# Fitting a two-helix binder to a VOC family protein

An arginine projects from one helix of the target, a VOC family protein from Halobacteria, amid a site rich in acidic side chains. Facing it is a 68-residue minibinder. All structures and effects described here come from computation, not experiment.

Target: MTDPTAHHVGITVSDLEAVLPFYRDVLGLEVVDRFAVGGEAFAEAVDIERARGEFAHLEADDCRIELVEYDPEARASPATGLNQAGAIHIGLTVDDLENFVAGLPDDVDTLSEPRTTDSGTTICFLRDPEQNLVELLEA

Starting binder: SEEEERAKRRRILEESAMQTAAYFYENIRKLREKARKSGKPEDWEKLFKAMDRFVKIMERRLARIEAQ

Predicted structure:
């Protein structure tokens, strides 16, 4: 018997094919699995009648990033700021954040230039194509 | 079987690597056109960084494929 360990963090997206290149190519995360799921057991497990899901799993070392597009789609929540309760983001470490950010495509939005906090950590937040937030950290 | 699962993982990795290569090819092609047109040093620098990053990413992709 063992305690739970991390497997993945899931991000629900409305258009998987439109979002996937940001994680795969801009962030450089490797796609390690693609699959679709449907059927009664799945629908019961996610509590969505007649649910189908399209999935991509991207490698982030000790856990995966899961991008999932559901059918049927529910109404999207408005884009939220980091200071709203319930807001989430993922954090990823990079070796040289200044260089990484300098090399981003022009159409990738950041909240700021890289900034070093009082704790000594340098951070920069990116938005994916559907406005989900990704924090980059220099460790 | 274990062999069938390993082969499936390898195919997924290979297909993803091909999609990434296509992305970087198109990005690099556009950056090259911009740099040739502008002649500005910063545009050439951005092209060089994109090419360098492409090589690094593909090296990692190939290593994972070979590990399968």
């Amino acid at each position: 018997m063992t305690d739970p360990t991390a497997h993945h963090v899931g991000i629900t997206v409305s258009d998987l094919e439109a979002v996937l290149p940001f994680y795969r190519d801009v962030l450089g995360l490797e796609v390690v699995d693609r699959f679709a799921v449907g059927g009664e057991a799945f629908a019961e497990a996610v509590d969505i009648e007649r649910a189908r899901g399209e999935f991509a799993h991207l490698e982030a070392d000790d856990c995966r990033i899961e991008l999932v597009e559901y059918d049927p789609e529910a109404r999207a929540s408005p884009a939220t700021g980091l200071n709203q309760a319930g807001a989430i983001h993922i954090g990823l470490t990079v070796d040289d954040l200044e260089n990484f950010v300098a090399g981003l495509p022009d159409d990738v939005d950041t909240l700021s230039e890289p900034r070093t906090t009082d704790s000594g950590t340098t951070i920069c937040f990116l938005r994916d194509p559907e406005q989900n937030l990704v924090e980059l950290l220099e460790a | 079987s274990e062999e069938e699962e390993r082969a499936k993982r390898r195919r997924i990795l290979e297909e993803s690597a091909m999609q990434t290569a296509a992305y970087f090819y198109e990005n690099i092609r556009k950056l090259r056109e911009k740099a040739r047109k502008s002649g500005k040093p910063e545009d050439w620098e951005k092209l060089f960084k994109a090419m360098d990053r492409f090589v690094k990413i593909m090296e990692r992709r190939l290593a994972r494929i070979e590990a399968q």

Each round makes substitutions in the parent, the best design so far. Residues belong to the binder unless marked as the target's.

## Round 1

Which way does predicted binding move with Tyr23 to Arg, Lys46 to Arg and Arg53 to Tyr? Sharply downward. In the parent, Tyr23 rests against target Asp25, Lys46 has no steady partner, and Arg53 hydrogen-bonds to the target's Val26 backbone while touching its Phe100. The variant finds no reliable placement, so the cause is unclear.

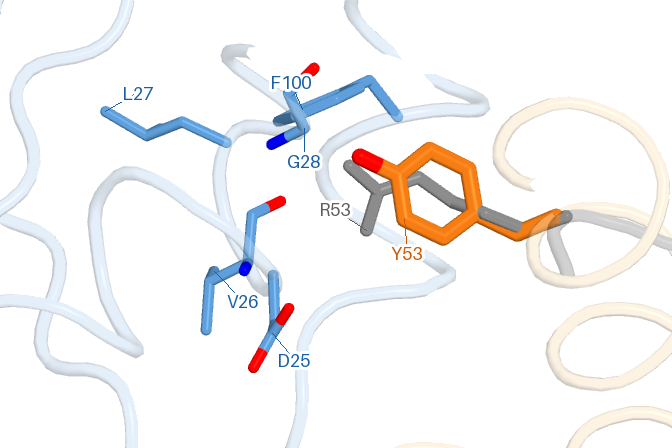
Arg53 (gray) to Tyr (orange), overlaid on the parent's pose near target Val26 and Phe100 (blue). Here and below, any dashes link polar atoms that lie close in one sampled model; the text goes by what most predictions agree on, which may be fewer bonds.

## Round 2

Which is predicted to bind more tightly, the parent or a variant with Asn27 to Leu and Lys49 to Leu? The variant, by far, and it becomes the parent. Leu49 trades a hydrogen bond with target Asn99 for packing against target Ala102 and Gly103, a small-sided patch that plausibly suits a nonpolar partner. Position 27 shows no steady contact yet, but may share the credit.

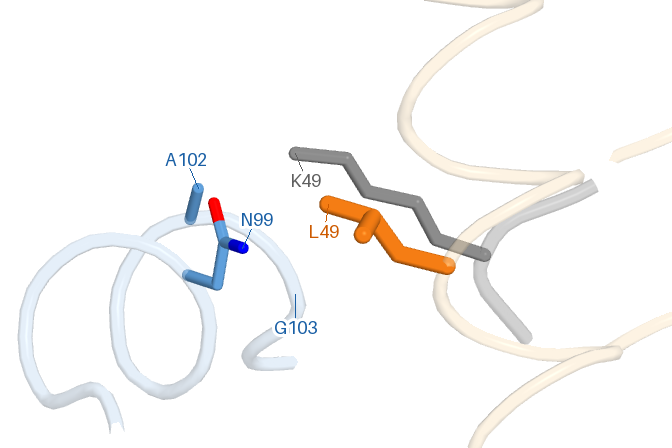
Lys49 to Leu, beside target Asn99, Ala102 and Gly103.

## Round 3

Are Lys34 to Ile, Lys46 to Ser and Arg61 to Glu a good idea? No, predicted binding plunges. Both lysines form salt bridges with target Asp106 in the parent, and Arg61 hydrogen-bonds to the target backbone at Arg24, Gly28 and Leu29. The variant cannot be placed reliably; shedding three positive charges at an acidic site may be why.

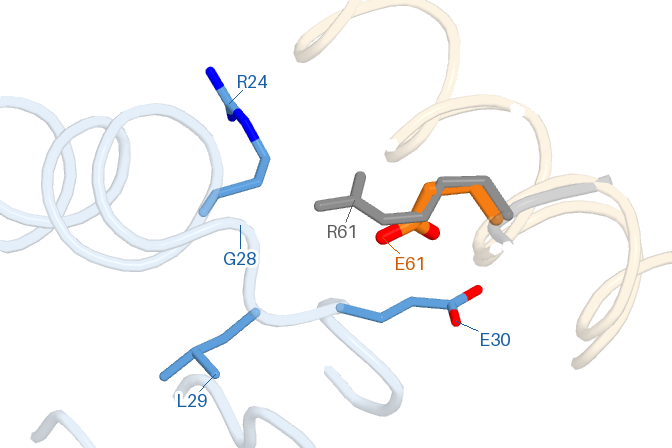
Arg61 to Glu, overlaid on the parent's pose near target Arg24, Gly28, Leu29 and Glu30.

## Round 4

Where do Leu49 to Val and Ile57 to Ser take predicted binding? Far downward. Val49 meets target Asn99 and Gly103 but misses Ala102, while Ser57 abandons target Gly28. Lys46 also loses its bonds to target Leu104 and Asp106. The shorter side chains probably leave gaps.

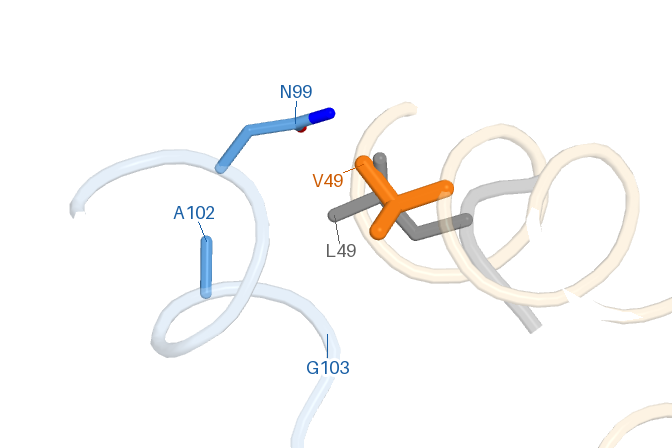
Leu49 to Val, beside target Asn99, Ala102 and Gly103.

## Round 5

Does the parent or a variant with Lys8 to Arg, Ile57 to Leu and Leu62 to Phe bind more tightly in the model? The variant, which takes over as parent. Arg8 keeps the salt bridge with target Asp33 and adds a hydrogen bond to the target's Arg34 backbone, as arginine's branched tip allows. Leu57 still covers target Gly28, and Phe62 has no steady contact. No single substitution can claim the gain.

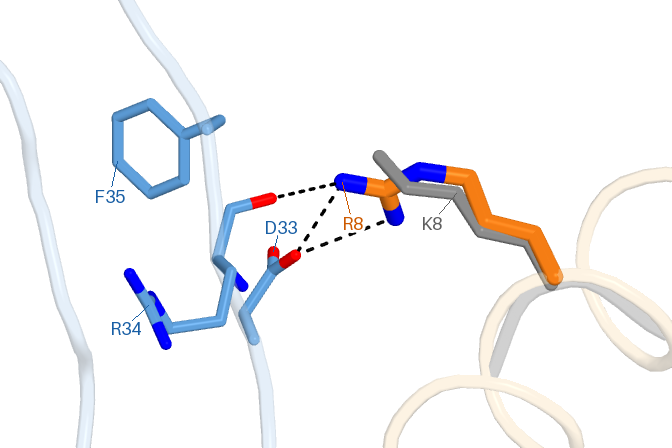
Lys8 to Arg, beside target Asp33, Arg34 and Phe35.

## Round 6

Good idea or bad: Glu4 to Ala, Gln19 to Glu and Tyr25 to Thr? Neither; predicted binding holds steady and the parent stays. Glu19 turns a hydrogen bond with target Arg24 into a salt bridge but sits near target Glu17, so attraction and repulsion may cancel. Positions 4 and 25 lack steady contacts either way.

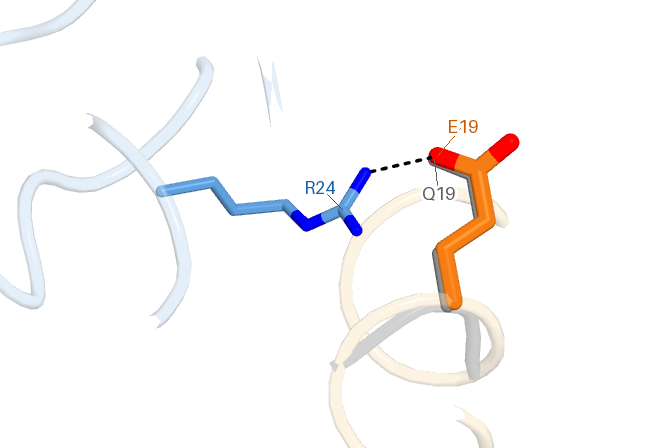
Gln19 to Glu, beside target Arg24.

## Round 7

How does predicted binding respond to Ile12 to Val, Leu49 to Asn and Arg61 to His? It falls steeply. Val12 keeps target Asp33 and adds Arg34, but Asn49 leaves target Ala102 and Gly103, only grazing Asn99. His61 loses arginine's hydrogen bonds to the target backbone. These two losses are the likelier causes.

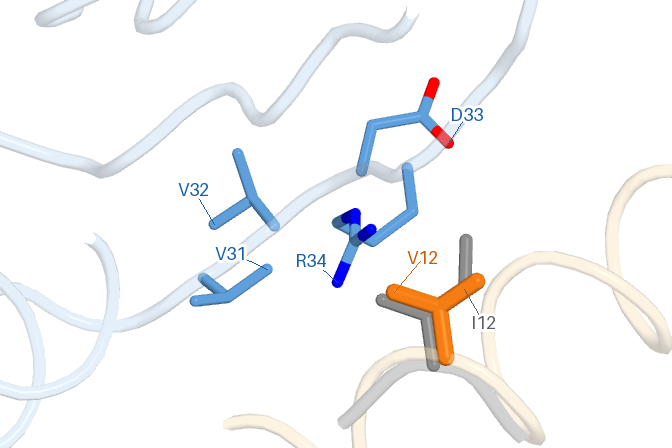
Ile12 to Val, beside target Val32, Asp33 and Arg34.

## Round 8

Set the parent beside a variant with Glu4 to Ala, Glu15 to Lys and Pro41 to Lys: which has the higher predicted affinity? They look equivalent, and the parent stays. None of these positions steadily touches the target, suggesting that extra positive charge does little away from the interface.

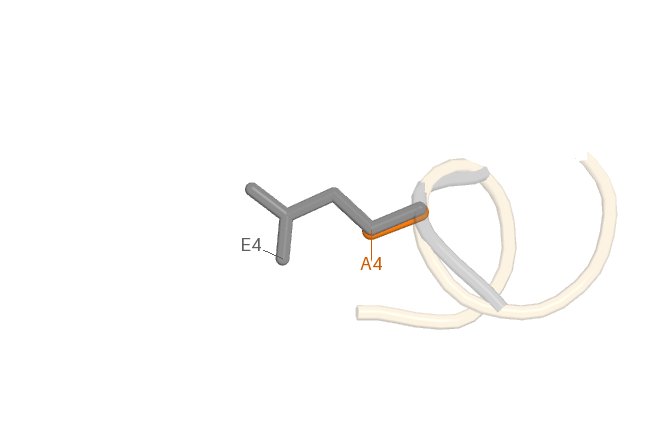
Glu4 to Ala, with no target residue close enough to draw.

## Round 9

Is it wise to combine Leu27 to Val with Arg61 to Met? No, expected affinity drops heavily. Leu27 lies against target Pro105 in the current parent, a contact the shorter valine loses. Methionine cannot supply Arg61's hydrogen bonds to the target's Arg24 and Leu29 backbone, and it leaves target Glu30 too. Either loss could matter.

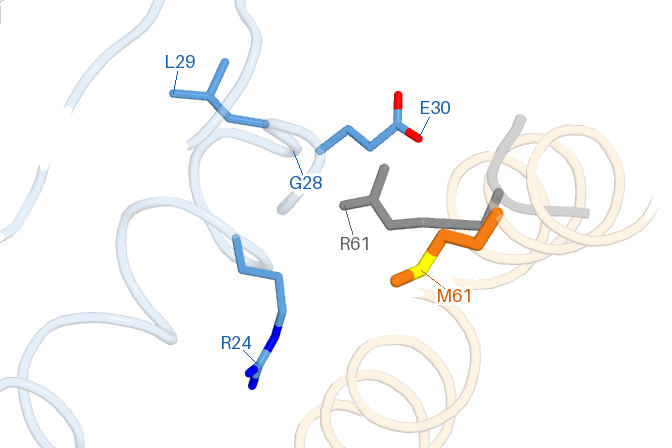
Arg61 to Met, beside target Arg24, Leu29 and Glu30.

## Round 10

Which direction does predicted binding take with Arg53 to Leu and Arg60 to Lys? It stays flat, and the parent is kept. Leu53 gives up target Phe100 and hydrogen bonds to the target's Val26 and Leu27 backbone, while position 60 stays marginal. Arg61 regains its bond to target Gly28, perhaps compensating. Even a well-connected residue can be replaceable.

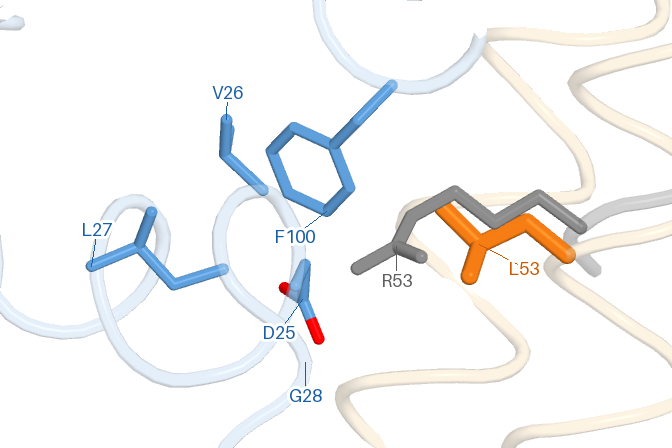
Arg53 to Leu, beside target Asp25, Val26, Leu27 and Phe100.

## Round 11

Which should bind more tightly by prediction, the parent or a variant with Gln19 to Glu and Leu27 to Asn? The parent, by a wide margin. Glu19 again pairs with target Arg24, while Asn27 loses target Pro105. Since Glu19 is tolerated in round 6, the likely cost is losing leucine's nonpolar contact with the proline ring.

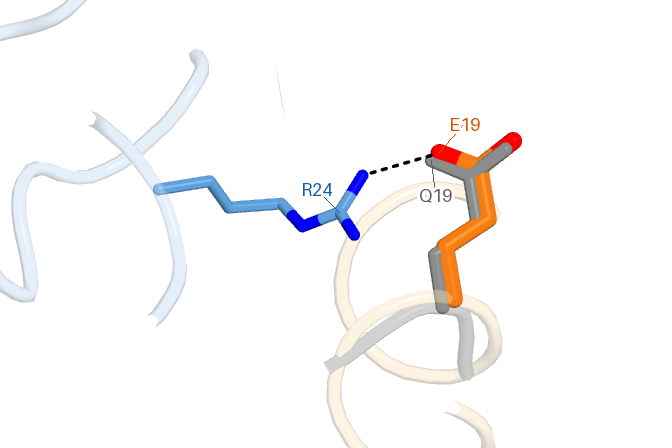
Gln19 to Glu, beside target Arg24.

## Round 12

Do Ile12 to Glu, Gln19 to Arg and Leu49 to Lys help or hurt? They hurt predicted binding badly. Glu12 shifts from target Asp33 to Arg34, Arg19 touches target Arg24 without a hydrogen bond, and Lys49 leaves target Ala102 and Gly103 for Asn99. Like charges at the first two positions may compound the lost packing.

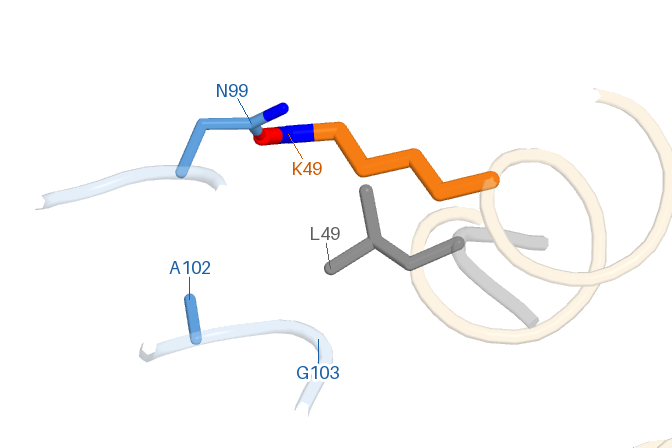
Leu49 to Lys, beside target Asn99, Ala102 and Gly103.

## Round 13

Where does predicted binding go with Ser16 to Val, Gln19 to Asn and Leu57 to Tyr? A long way down. In the parent, Ser16 brushes target Arg24 and Val31, Gln19 bonds to that arginine, and Leu57 covers target Gly28. Added bulk or lost reach could be responsible, but without a dependable pose the contacts cannot say.

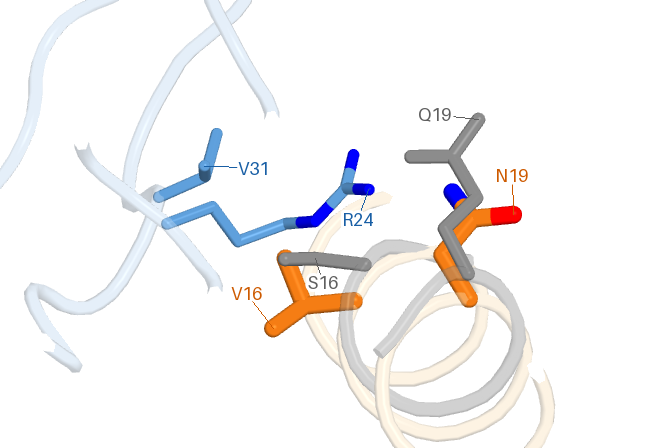
Gln19 to Asn and Ser16 to Val, overlaid on the parent's pose near target Arg24 and Val31.

## Round 14

Between the parent and a variant with Leu13 to Ala, Lys46 to Met and Arg61 to Tyr, which is the stronger predicted binder? The parent, by far. Ala13 loses target Glu30. Met46 touches target Asn99 and Ala102 but forfeits lysine's backbone bonds and its salt bridge to target Asp106. Tyr61 bonds to the target backbone at Val31 instead of Arg24 and Leu29, apparently too little compensation.

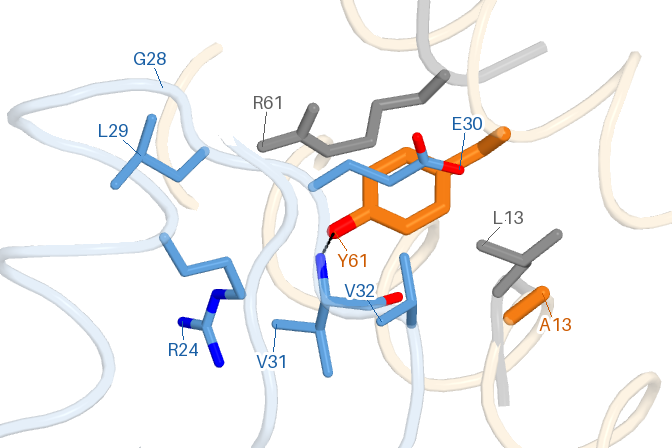
Arg61 to Tyr and Leu13 to Ala, beside target Arg24, Leu29, Glu30 and Val31.

## Round 15

Are Phe24 to Gly and Lys46 to Ile worth making? No, modelled affinity declines. Gly24 loses target Asp25 and may loosen its own helix. Ile46 touches target Ala102 but cannot form lysine's polar bonds, and Lys34 also lets go of target Asp106, leaving that acid without either lysine.

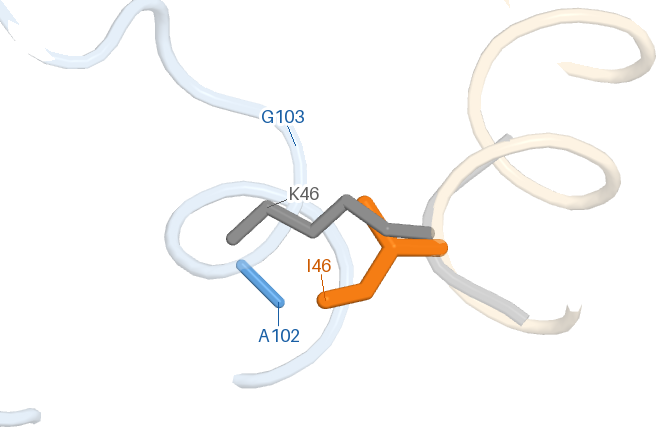
Lys46 to Ile near target Ala102 and Gly103, with the parent overlaid on the variant's pose.

## Round 16

Which way do Gln19 to His and Phe24 to Ile push predicted binding? Downward. His19 touches target Arg24 without hydrogen bonding, and Ile24 loses target Asp25. Contacts with target Pro105 and Asp106 also lapse, probably outweighing new ones at target Val31 and Val32.

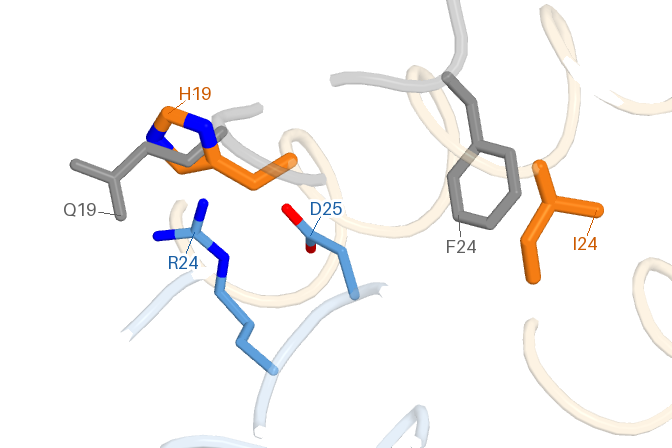
Gln19 to His and Phe24 to Ile, beside target Arg24 and Asp25.

## Round 17

Is the parent or a variant with Ile12 to Glu and Gln19 to Leu expected to bind more tightly? The parent, by a large margin. Glu12 again leaves target Asp33 for Arg34, perhaps repelled by the acid. Leu19 rests against target Arg24 but cannot accept its hydrogen bond, and Lys46 loses its bonds to the target backbone.

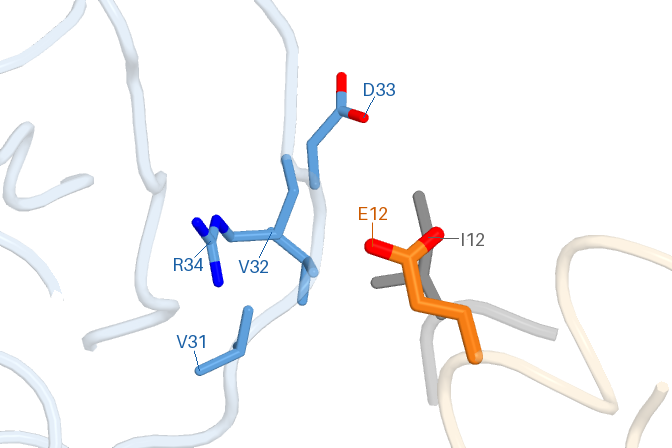
Ile12 to Glu, beside target Asp33 and Arg34.

## What this target wants

The best design comes from round 5 and is predicted to bind far better than the start. It carries Arg8, Leu27, Leu49, Leu57 and Phe62.

Final binder: SEEEERARRRRILEESAMQTAAYFYELIRKLREKARKSGKPEDWEKLFLAMDRFVKLMERRFARIEAQ

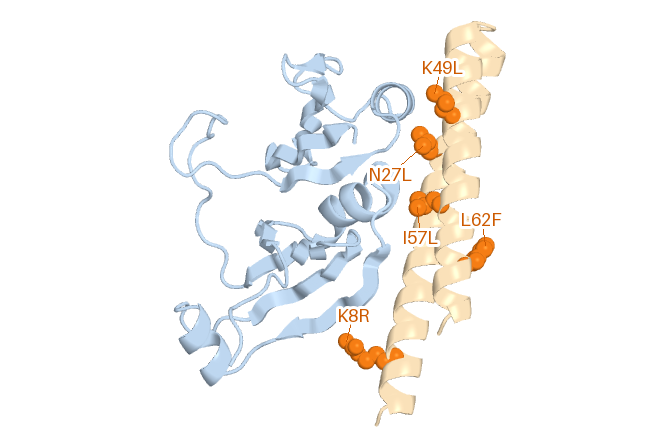
The final complex, with the target pale blue, the binder pale orange and side chains changed from the start as orange spheres.

Although substitutions always come in groups, the predictions consistently favor nonpolar side chains with enough reach: Leu27 on target Pro105, Leu49 on target Ala102 and Gly103, Leu57 on target Gly28, and Phe24 against target Asp25.

They also favor positive charges with specific partners: Arg8 at target Asp33, Lys34 and Lys46 at target Asp106, and Arg61 at the target's Arg24 and Leu29 backbone. Target Arg24 appears to prefer a long hydrogen-bond acceptor, Gln or Glu, at position 19. Position 53 tolerates leucine, and positions 4, 15, 25 and 41 look permissive.

The predictions argue against shorter or polar replacements for those leucines, an acid at position 12, and giving up Lys46 or Arg61.